# Side-chain chemistry at a minibinder interface with a WxcM-like protein

A surface that mixes nonpolar groups with charges of both signs poses a chemical problem: a binder must shield the former from water without depriving the latter of partners. The site considered here, on a WxcM-like domain-containing protein from Methanocalculus sp., spreads such a mixture across strands and loops.

Target sequence: MDDICLKREKHIRDDGWLCELVSSKYSDEPFTGIHTYVVSVNPGCSRADHYHKKKEEWISITSGRVILSLEWVQGGRREEIVLDAESEGCRIIYIMPFVAHKIQNVSQGSSSIIVFSTMPEEEGDTIPYHIG

Starting minibinder, 92 residues: QKLTPRQKKLLALAAEIKAALASLGITEEQKKLAETDPESSAGFKNMAEDRVKDAEEYVKSGGDDEGELQNLVGRAKRFLKFAQEALEKENQ

Backbone model:
């Protein structure tokens, strides 16, 4: 897991928090040319349940709480990671090709995730895959 | 036929990555690992080779966007690095 996790500082104040995900202060910054979007997940819902043939993704939670499930489709490695926007730290999780992922909202409200991706959606790149 | 300066730079970098991939001392036994383990040296080498091909096709199609060119090189470099690290582990 530490091999796929980029750590970021979180600045917590009385009125909220701030996490700098992309900054020249980090030497592990891979994000030049990155396609970026936000995903919202309603209570009781999950998203993704697929893997990509070419796309790489880095994800970070921006609100709520999710369980990120990862399964390496050809090696059998599995990881479950709890991402909580209220946690003390801030993490970016790298998802390489052929790693299936599912994002399950476990909060009572909506959860949201920012995604940094190497490419926009391309036909044939996203393969449905059920993580049990 | 006429390449822009950015396209020429990308092709040169792609050629460097291709040469580095070809120079990896991956044995025939290690190549078989790619059939069952994409995170083997040969598995990552295959992914890196595919990303080099993607970069070459982008230029062939006339692509000249600086951000996309940097992204294409970055993808290939990441998998080359992964291949080198996996190979080192496999060789002890």
């Amino acid at each position: 897991m530490d091999d796929i996790c980029l750590k970021r500082e979180k600045h917590i104040r009385d009125d909220g928090w701030l996490c700098e995900l992309v900054s020249s202060k980090y030497s592990d910054e891979p994000f030049t040319g990155i396609h970026t979007y936000v995903v919202s997940v309603n209570p009781g819902c999950s998203r993704a349940d697929h893997y990509h043939k070419k796309k790489e993704e880095w994800i970070s939670i921006t609100s709520g709480r999710v369980i990120l499930s990862l399964e390496w489709v050809q090696g059998g490695r599995r990881e479950e990671i709890v991402l909580d926007a209220e946690s003390e730290g801030c993490r970016i999780i790298y998802i390489m090709p052929f790693v299936a992922h599912k994002i399950q909202n476990v909060s009572q409200g909506s959860s949201s995730i920012i995604v940094f991706s190497t490419m926009p959606e391309e036909e044939g790149d996203t393969i449905p895959y059920h993580i049990g | 036929q006429k390449l822009t300066p950015r396209q020429k730079k990308l092709l040169a970098l792609a050629a460097e990555i291709k040469a580095a991939l070809a120079s990896l001392g991956i044995t025939e036994e290690q190549k078989k690992l790619a059939e069952t383990d994409p995170e083997s040296s040969a598995g990552f080498k295959n992914m890196a080779e595919d990303r080099v091909k993607d970069a070459e096709e982008y230029v062939k199609s006339g692509g000249d966007d600086e951000g996309e060119l940097q992204n294409l090189v970055g993808r290939a470099k990441r998998f080359l690095k992964f291949a080198q690290e996996a190979l080192e582990k496999e060789n002890q």

All structures and binding effects described here are computed by a model, and none is measured at the bench. Each design adds mutations to the baseline, meaning the best design up to that point. Target residues are labelled as such, and all others belong to the binder.

## P38L and G67A

P38 lies in a loop and G67 in helix 4. Neither has assignable contacts, because the starting binder cannot be placed reliably on the target. The double mutant is a far better predicted binder and becomes the baseline.

L38 rests against target Q74 and F98, while A67 only grazes target T32. Leucine may offer a nonpolar contact from a less constrained loop, and alanine may steady the helix, but their contributions cannot be separated.

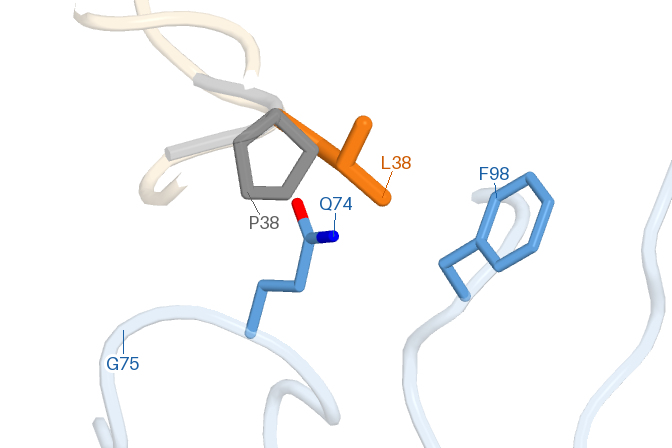
P38L beside target Q74, G75 and F98, with the old side chain in gray, the new one in orange and target residues in blue. Each close-up shows one of several predicted models, with close polar atoms joined by dashes; the text counts only contacts that most of the models share.

## E29A and R75Q

E29 in helix 2 has no persistent target contact. R75 in helix 4 lies against target T118 and hydrogen-bonds to its backbone. The pair is predicted to be deleterious and is not kept.

A29 stays out of contact. Q75 hydrogen-bonds to target E56, T118 and the K54 backbone, and the backbones of binder A34 and E35 gain bonds to target Q74. These added contacts do not explain the decline.

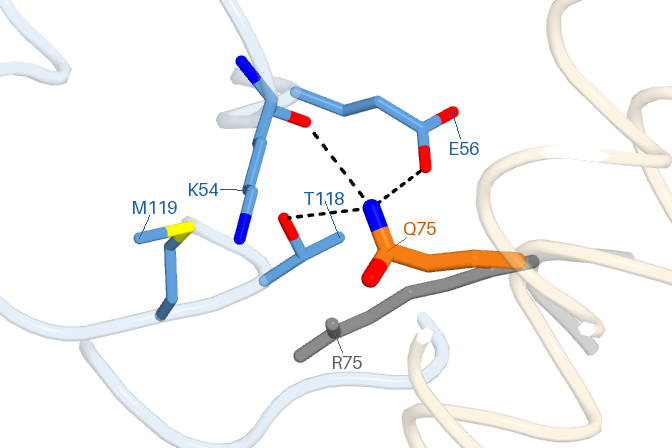
R75Q with target K54, E56, T118 and M119.

## D54Q and E68L

D54 in helix 3 forms a salt bridge with target K54, whereas E68 in helix 4 has no regular partner on the target. The mutations are expected to reduce affinity sharply, so the baseline stands.

The binder no longer adopts a dependable pose. Neutral glutamine cannot form the salt bridge, which is a plausible cause, although leucine at a probably exposed position may also contribute.

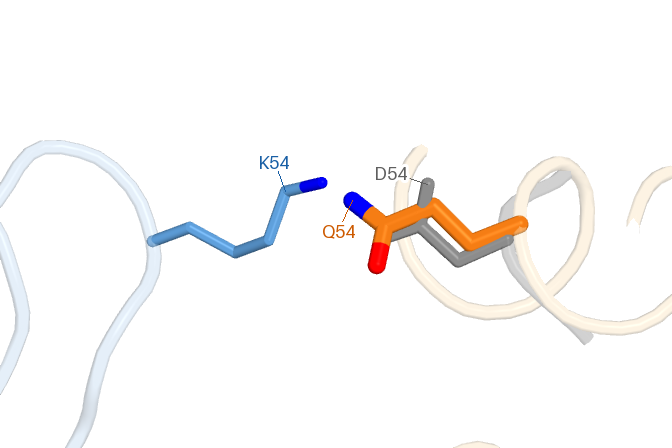
D54Q near target K54, with the variant laid onto the earlier design's pose.

## L38A and E68S

L38 contacts target Q74 and F98, and E68 has no lasting role at the interface. This design is a poorer predicted binder and is set aside.

The binder settles into a different pose, in which A38 lacks a stable contact and S68 hydrogen-bonds to the backbone of target K54. Alanine is probably too short to stand in for leucine, though the serine could also encourage the shift.

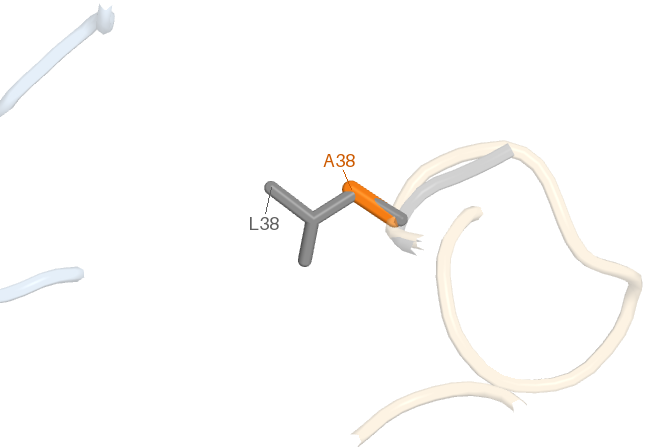
L38A, with the old binder laid onto the new pose and no target residue close enough to draw.

## E39L and R75Y

Loop residue E39 hydrogen-bonds to target W72 and lies against target W72 and M96. R75 engages target T118, including its backbone. Replacing both is predicted to be strongly deleterious, and neither mutation is retained.

No reliable complex emerges. Both substitutions remove a charged, hydrogen-bonding group, and a rigid tyrosine ring may fit poorly where flexible arginine is accommodated.

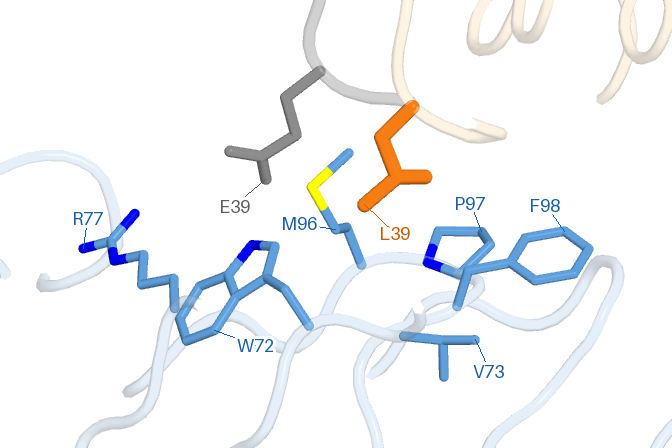
E39L among target W72, V73, M96, P97 and F98.

## L38T and F82W

L38 sits against target Q74 and F98, and F82 in helix 4 against target Y94 and M96. The resulting design is a far poorer predicted binder and is dropped.

T38 keeps only target Q74, and W82 only target Y94. F79 also loses target P97, while R75 gains a salt bridge with target E56. The new polar contacts apparently do not make up for thinner coverage of the target's nonpolar M96–F98 loop.

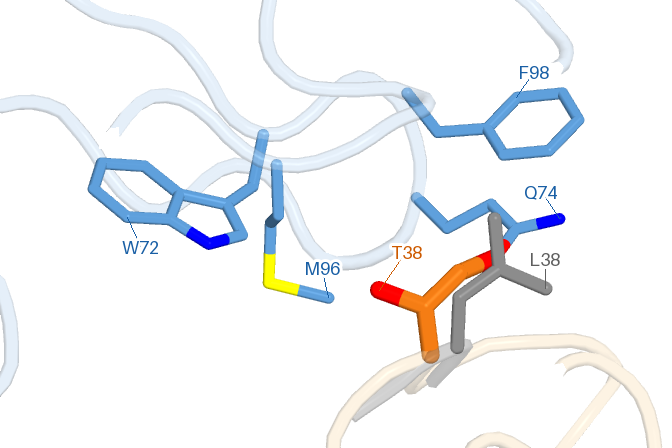
L38T with target W72, Q74, M96 and F98.

## T36N and N71S

T36 in helix 2 brushes target Q74 and G75. N71 in helix 4 fits against target T32 and G33 and hydrogen-bonds to the target T118 backbone. The mutations are expected to reduce affinity and are not carried forward.

N36 remains as peripheral as the threonine, and S71 reaches only target G33. Serine may be too short to span the gap to the backbone that asparagine binds.

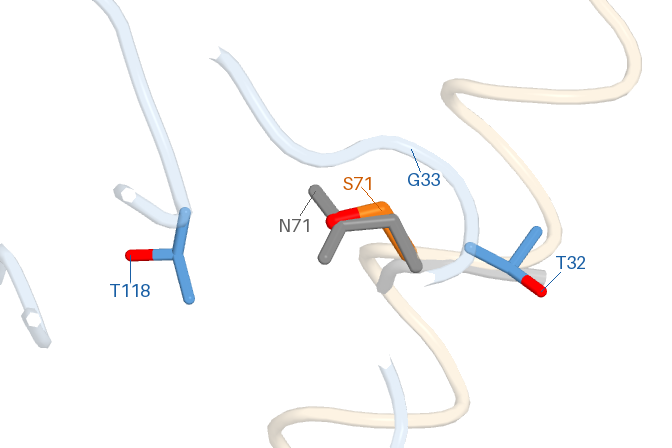
N71S beside target T32, G33 and T118.

## L38P and E39M

L38, which touches target Q74 and F98, reverts to proline. E39, which contacts target M96 and hydrogen-bonds to target W72, becomes methionine. The combination is predicted to be highly deleterious, leaving the baseline unchanged.

P38 meets the same residues as leucine, and M39 lies against target W72, M96 and F98 without the hydrogen bond. Packing alone does not explain the result; proline's backbone restriction or the lost bond may be responsible.

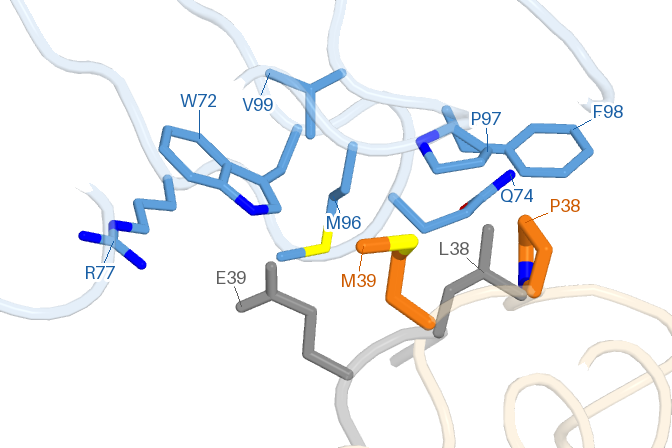
E39M and L38P with target W72, Q74, M96, F98 and V99.

## A67F and N71R

A67 makes glancing contact with target T32, and N71 links target T32 and G33 with the target T118 backbone. With both enlarged, the design is a much poorer predicted binder and is discarded.

F67 only skims target G33. R71 touches target G33 and T118 without the backbone hydrogen bond, and the salt bridge from D54 to target K54 disappears. The extra bulk may displace this side of the binder.

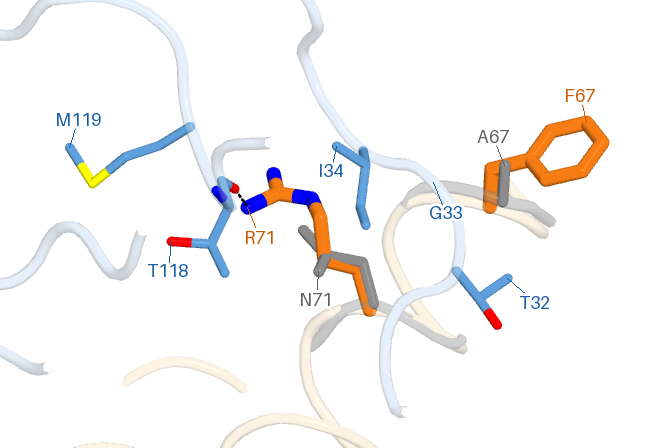
N71R and A67F near target T32, G33, I34, T118 and M119.

## L38W and E68M

L38 leans on target Q74 and F98, while E68 has no consistent contact. These mutations are expected to reduce affinity greatly, and the baseline holds.

W38 adds target V73 and a backbone hydrogen bond to target Q74, and M68 remains unengaged. Elsewhere, E39 loses target M96, and the N71 hydrogen bond moves from target T118 to target T32. The large indole may gain its local contacts at the expense of the wider fit.

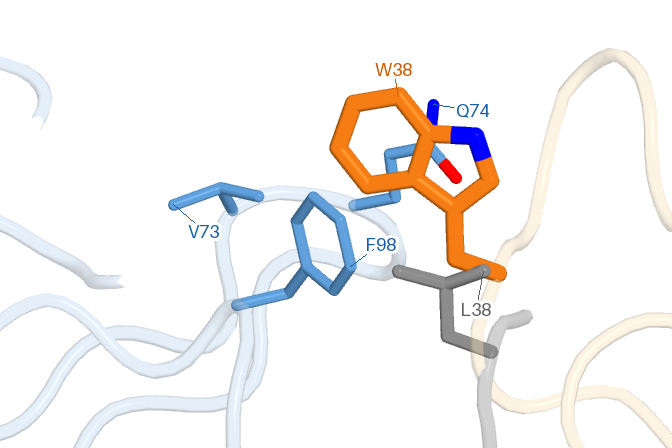
L38W beside target V73, Q74 and F98.

## T4S and E39F

T4 is a loop residue without a stable target contact. E39 lies against target W72 and M96, hydrogen-bonding to the former. This design is a better predicted binder and becomes the new baseline.

S4 remains out of contact. F39 nestles among target W72, G75, M96, F98 and V99, and L38 gains a main-chain hydrogen bond with the target Q74 backbone. A phenyl ring probably suits this largely nonpolar patch better than a carboxylate, which is costly to remove from water. The contacts point to E39F, although it is not tested alone.

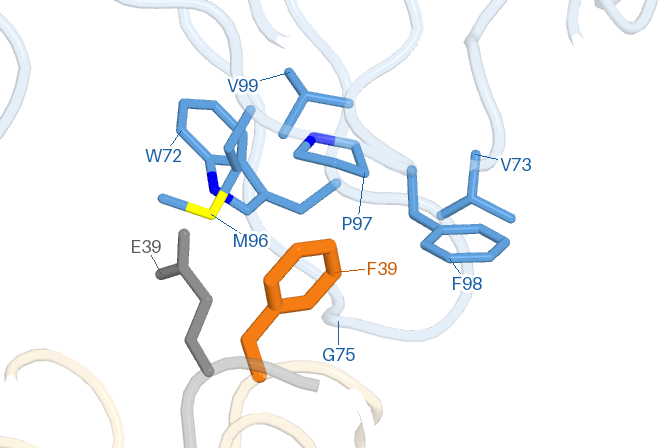
E39F among target W72, G75, M96, F98 and V99.

## M47W and F82L

M47 in helix 3 contacts target F98, and F82 covers target Y94 and M96. The pair is predicted to be roughly neutral, so the baseline is retained.

W47 spreads across target M96, P97 and F98, whereas L82 hardly reaches target M96. N71 gains target I34, and L38 loses its backbone bond to target Q74. Gains and losses may cancel, so neither mutation is necessarily neutral by itself.

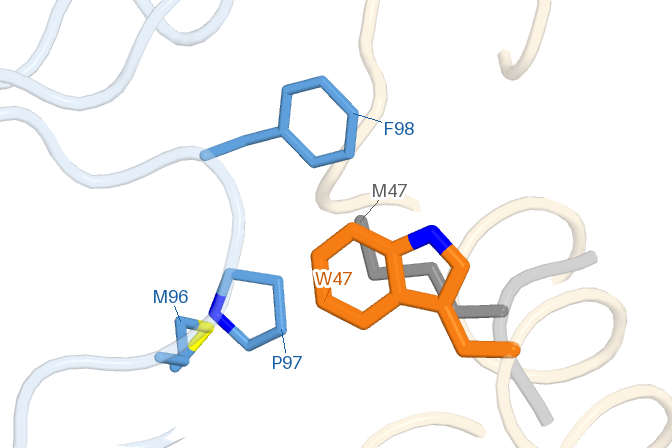
M47W with target M96, P97 and F98.

## L38I and R75E

L38 contacts target Q74 and F98 and shares a backbone hydrogen bond with the former. In this baseline, R75 simply rests on target T118. The mutations are expected to reduce affinity and are not adopted.

I38 retains only target F98, perhaps because branching near the backbone alters the loop. E75 hydrogen-bonds to target T118 but brings a negative charge close to target E56, which is probably repulsive.

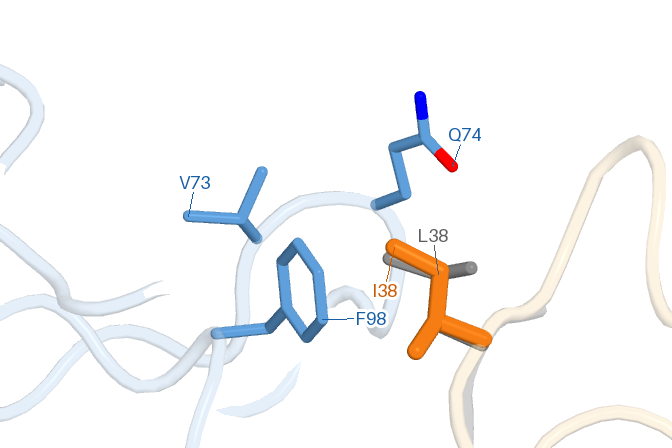
L38I near target V73, Q74 and F98.

## F39D and N71L

F39 occupies the patch around target W72, M96 and F98. N71 touches target G33 and hydrogen-bonds to the target T118 backbone. The design is a far poorer predicted binder and is rejected.

Its placement on the target is uncertain. Both mutations plausibly mismatch their surroundings: aspartate brings charge to a nonpolar patch, and the leucine side chain cannot donate a hydrogen bond.

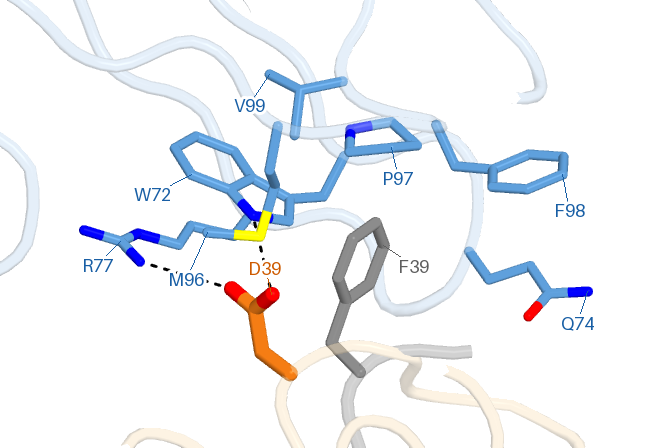
F39D with target W72, Q74, M96, F98 and V99.

## D37P and R75Y

Loop residue D37 lightly touches target Q74 and G75, and R75 lies on target T118. The mutations are predicted to be severely deleterious, and the baseline stays.

As in the other design containing R75Y, no trustworthy pose is found. This casts suspicion on the tyrosine, but proline could also distort the loop that presents L38 and F39.

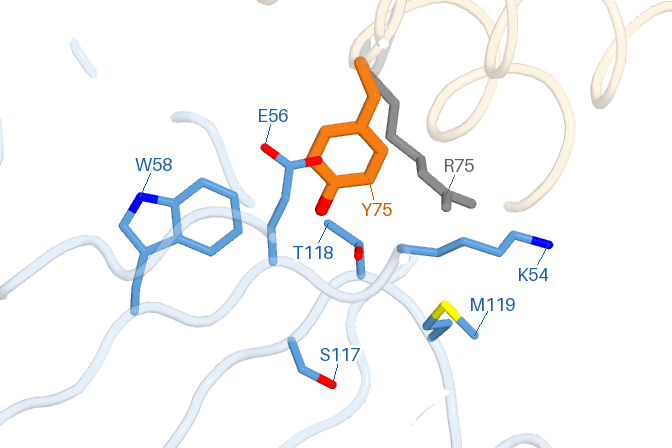
R75Y near target K54, E56, W58 and T118, with the variant laid onto the earlier design's pose.

## R78K and F79Q

In helix 4, R78 forms a salt bridge with target E56 and lies against target W58, while F79 contacts target E56 and P97. Changing both is expected to reduce affinity by a wide margin, and neither change is kept.

The complex has no well-defined arrangement. Lysine preserves the charge but lacks arginine's flat guanidinium group, and glutamine replaces an aromatic face with a polar amide. Either could undermine packing.

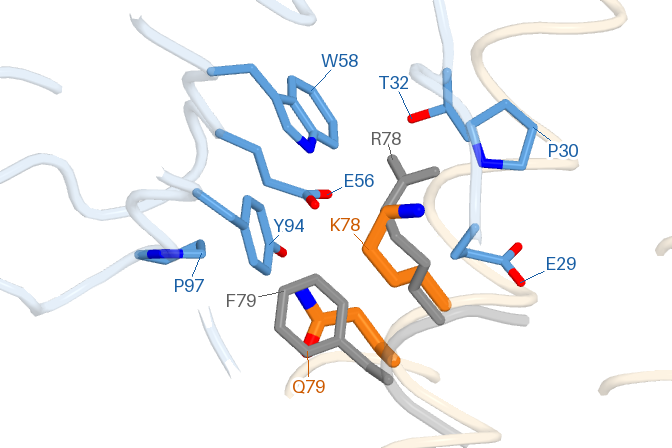
R78K and F79Q with target P30, E56, W58, Y94 and P97.

## F44I and R78K

F44 in helix 3 contacts target M96, and R78 engages target E56 and W58. This design is a much poorer predicted binder and does not replace the baseline.

K78 maintains the salt bridge but not the contact with target W58. I44 and F82 both lose target M96, although F79 picks it up and R75 gains a salt bridge with target E56. Preserving charge appears insufficient when packing erodes, though the cost cannot be assigned to one mutation.

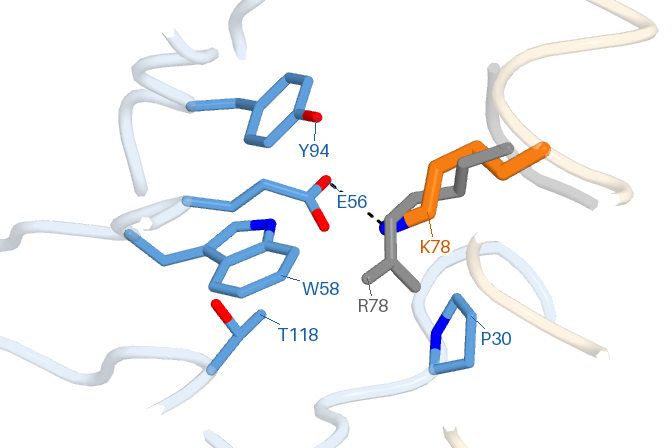
R78K beside target P30, E56, W58, Y94 and T118.

## R51Y and N71Q

R51 in helix 3 lies against target K54 despite their like charges. N71 contacts target G33 and hydrogen-bonds to the target T118 backbone. The pair is predicted to be strongly deleterious and is left out.

Y51 just reaches target P97, and Q71 touches target G33 and T118 without the hydrogen bond. D54 loses its salt bridge, and R75 leaves target T118. Any relief from charge repulsion seems to be outweighed by these losses.

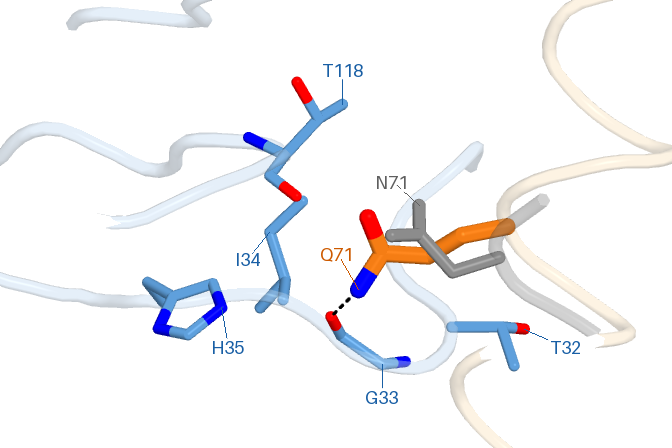
N71Q with target T32, G33, I34, H35 and T118.

## The final design: T4S, P38L, E39F and G67A

The best design overall carries these four mutations. It is a far better predicted binder than the starting sequence, and its interface is modelled with confidence.

Final sequence: QKLSPRQKKLLALAAEIKAALASLGITEEQKKLAETDLFSSAGFKNMAEDRVKDAEEYVKSGGDDEAELQNLVGRAKRFLKFAQEALEKENQ

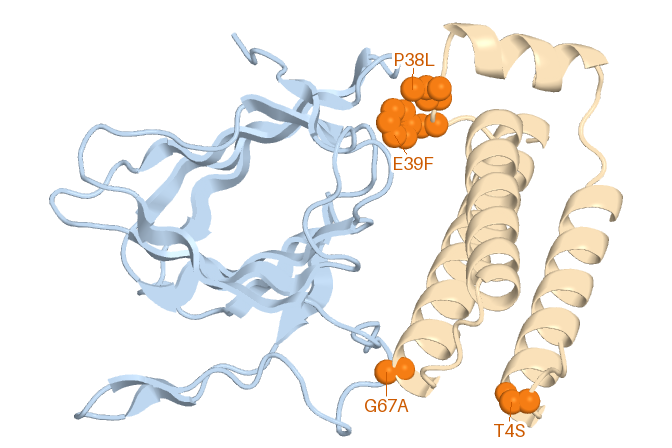
The whole final complex, with the target in pale blue, the binder in pale orange and side chains that differ from the start as orange spheres.

## What the predictions favor

The predictions favor broad nonpolar coverage of target W72, Y94 and M96–V99. Phenylalanine at binder position 39 sits at the heart of this patch, with leucine at 38 against target Q74 and F98. F44, M47, F79 and F82 complete the cover with large hydrophobic side chains.

Beside this patch, the favored polar residues match their partners in reach as well as charge. Aspartate at 54 pairs with target K54, and arginine at 78 engages both target E56 and W58. Asparagine at 71 bonds to the target T118 backbone, flanked by Q70 on target T32 and R75 on target T118.

Because mutations come in pairs, advice on single positions remains an inference. The predictions argue against acidic residues at 39, smaller, bulkier or more constrained replacements for L38, and glutamine, glutamate or tyrosine at 75. They also disfavor replacing D54, N71 or R78, even with similar residues, and trading nonpolar packing for extra polar contacts.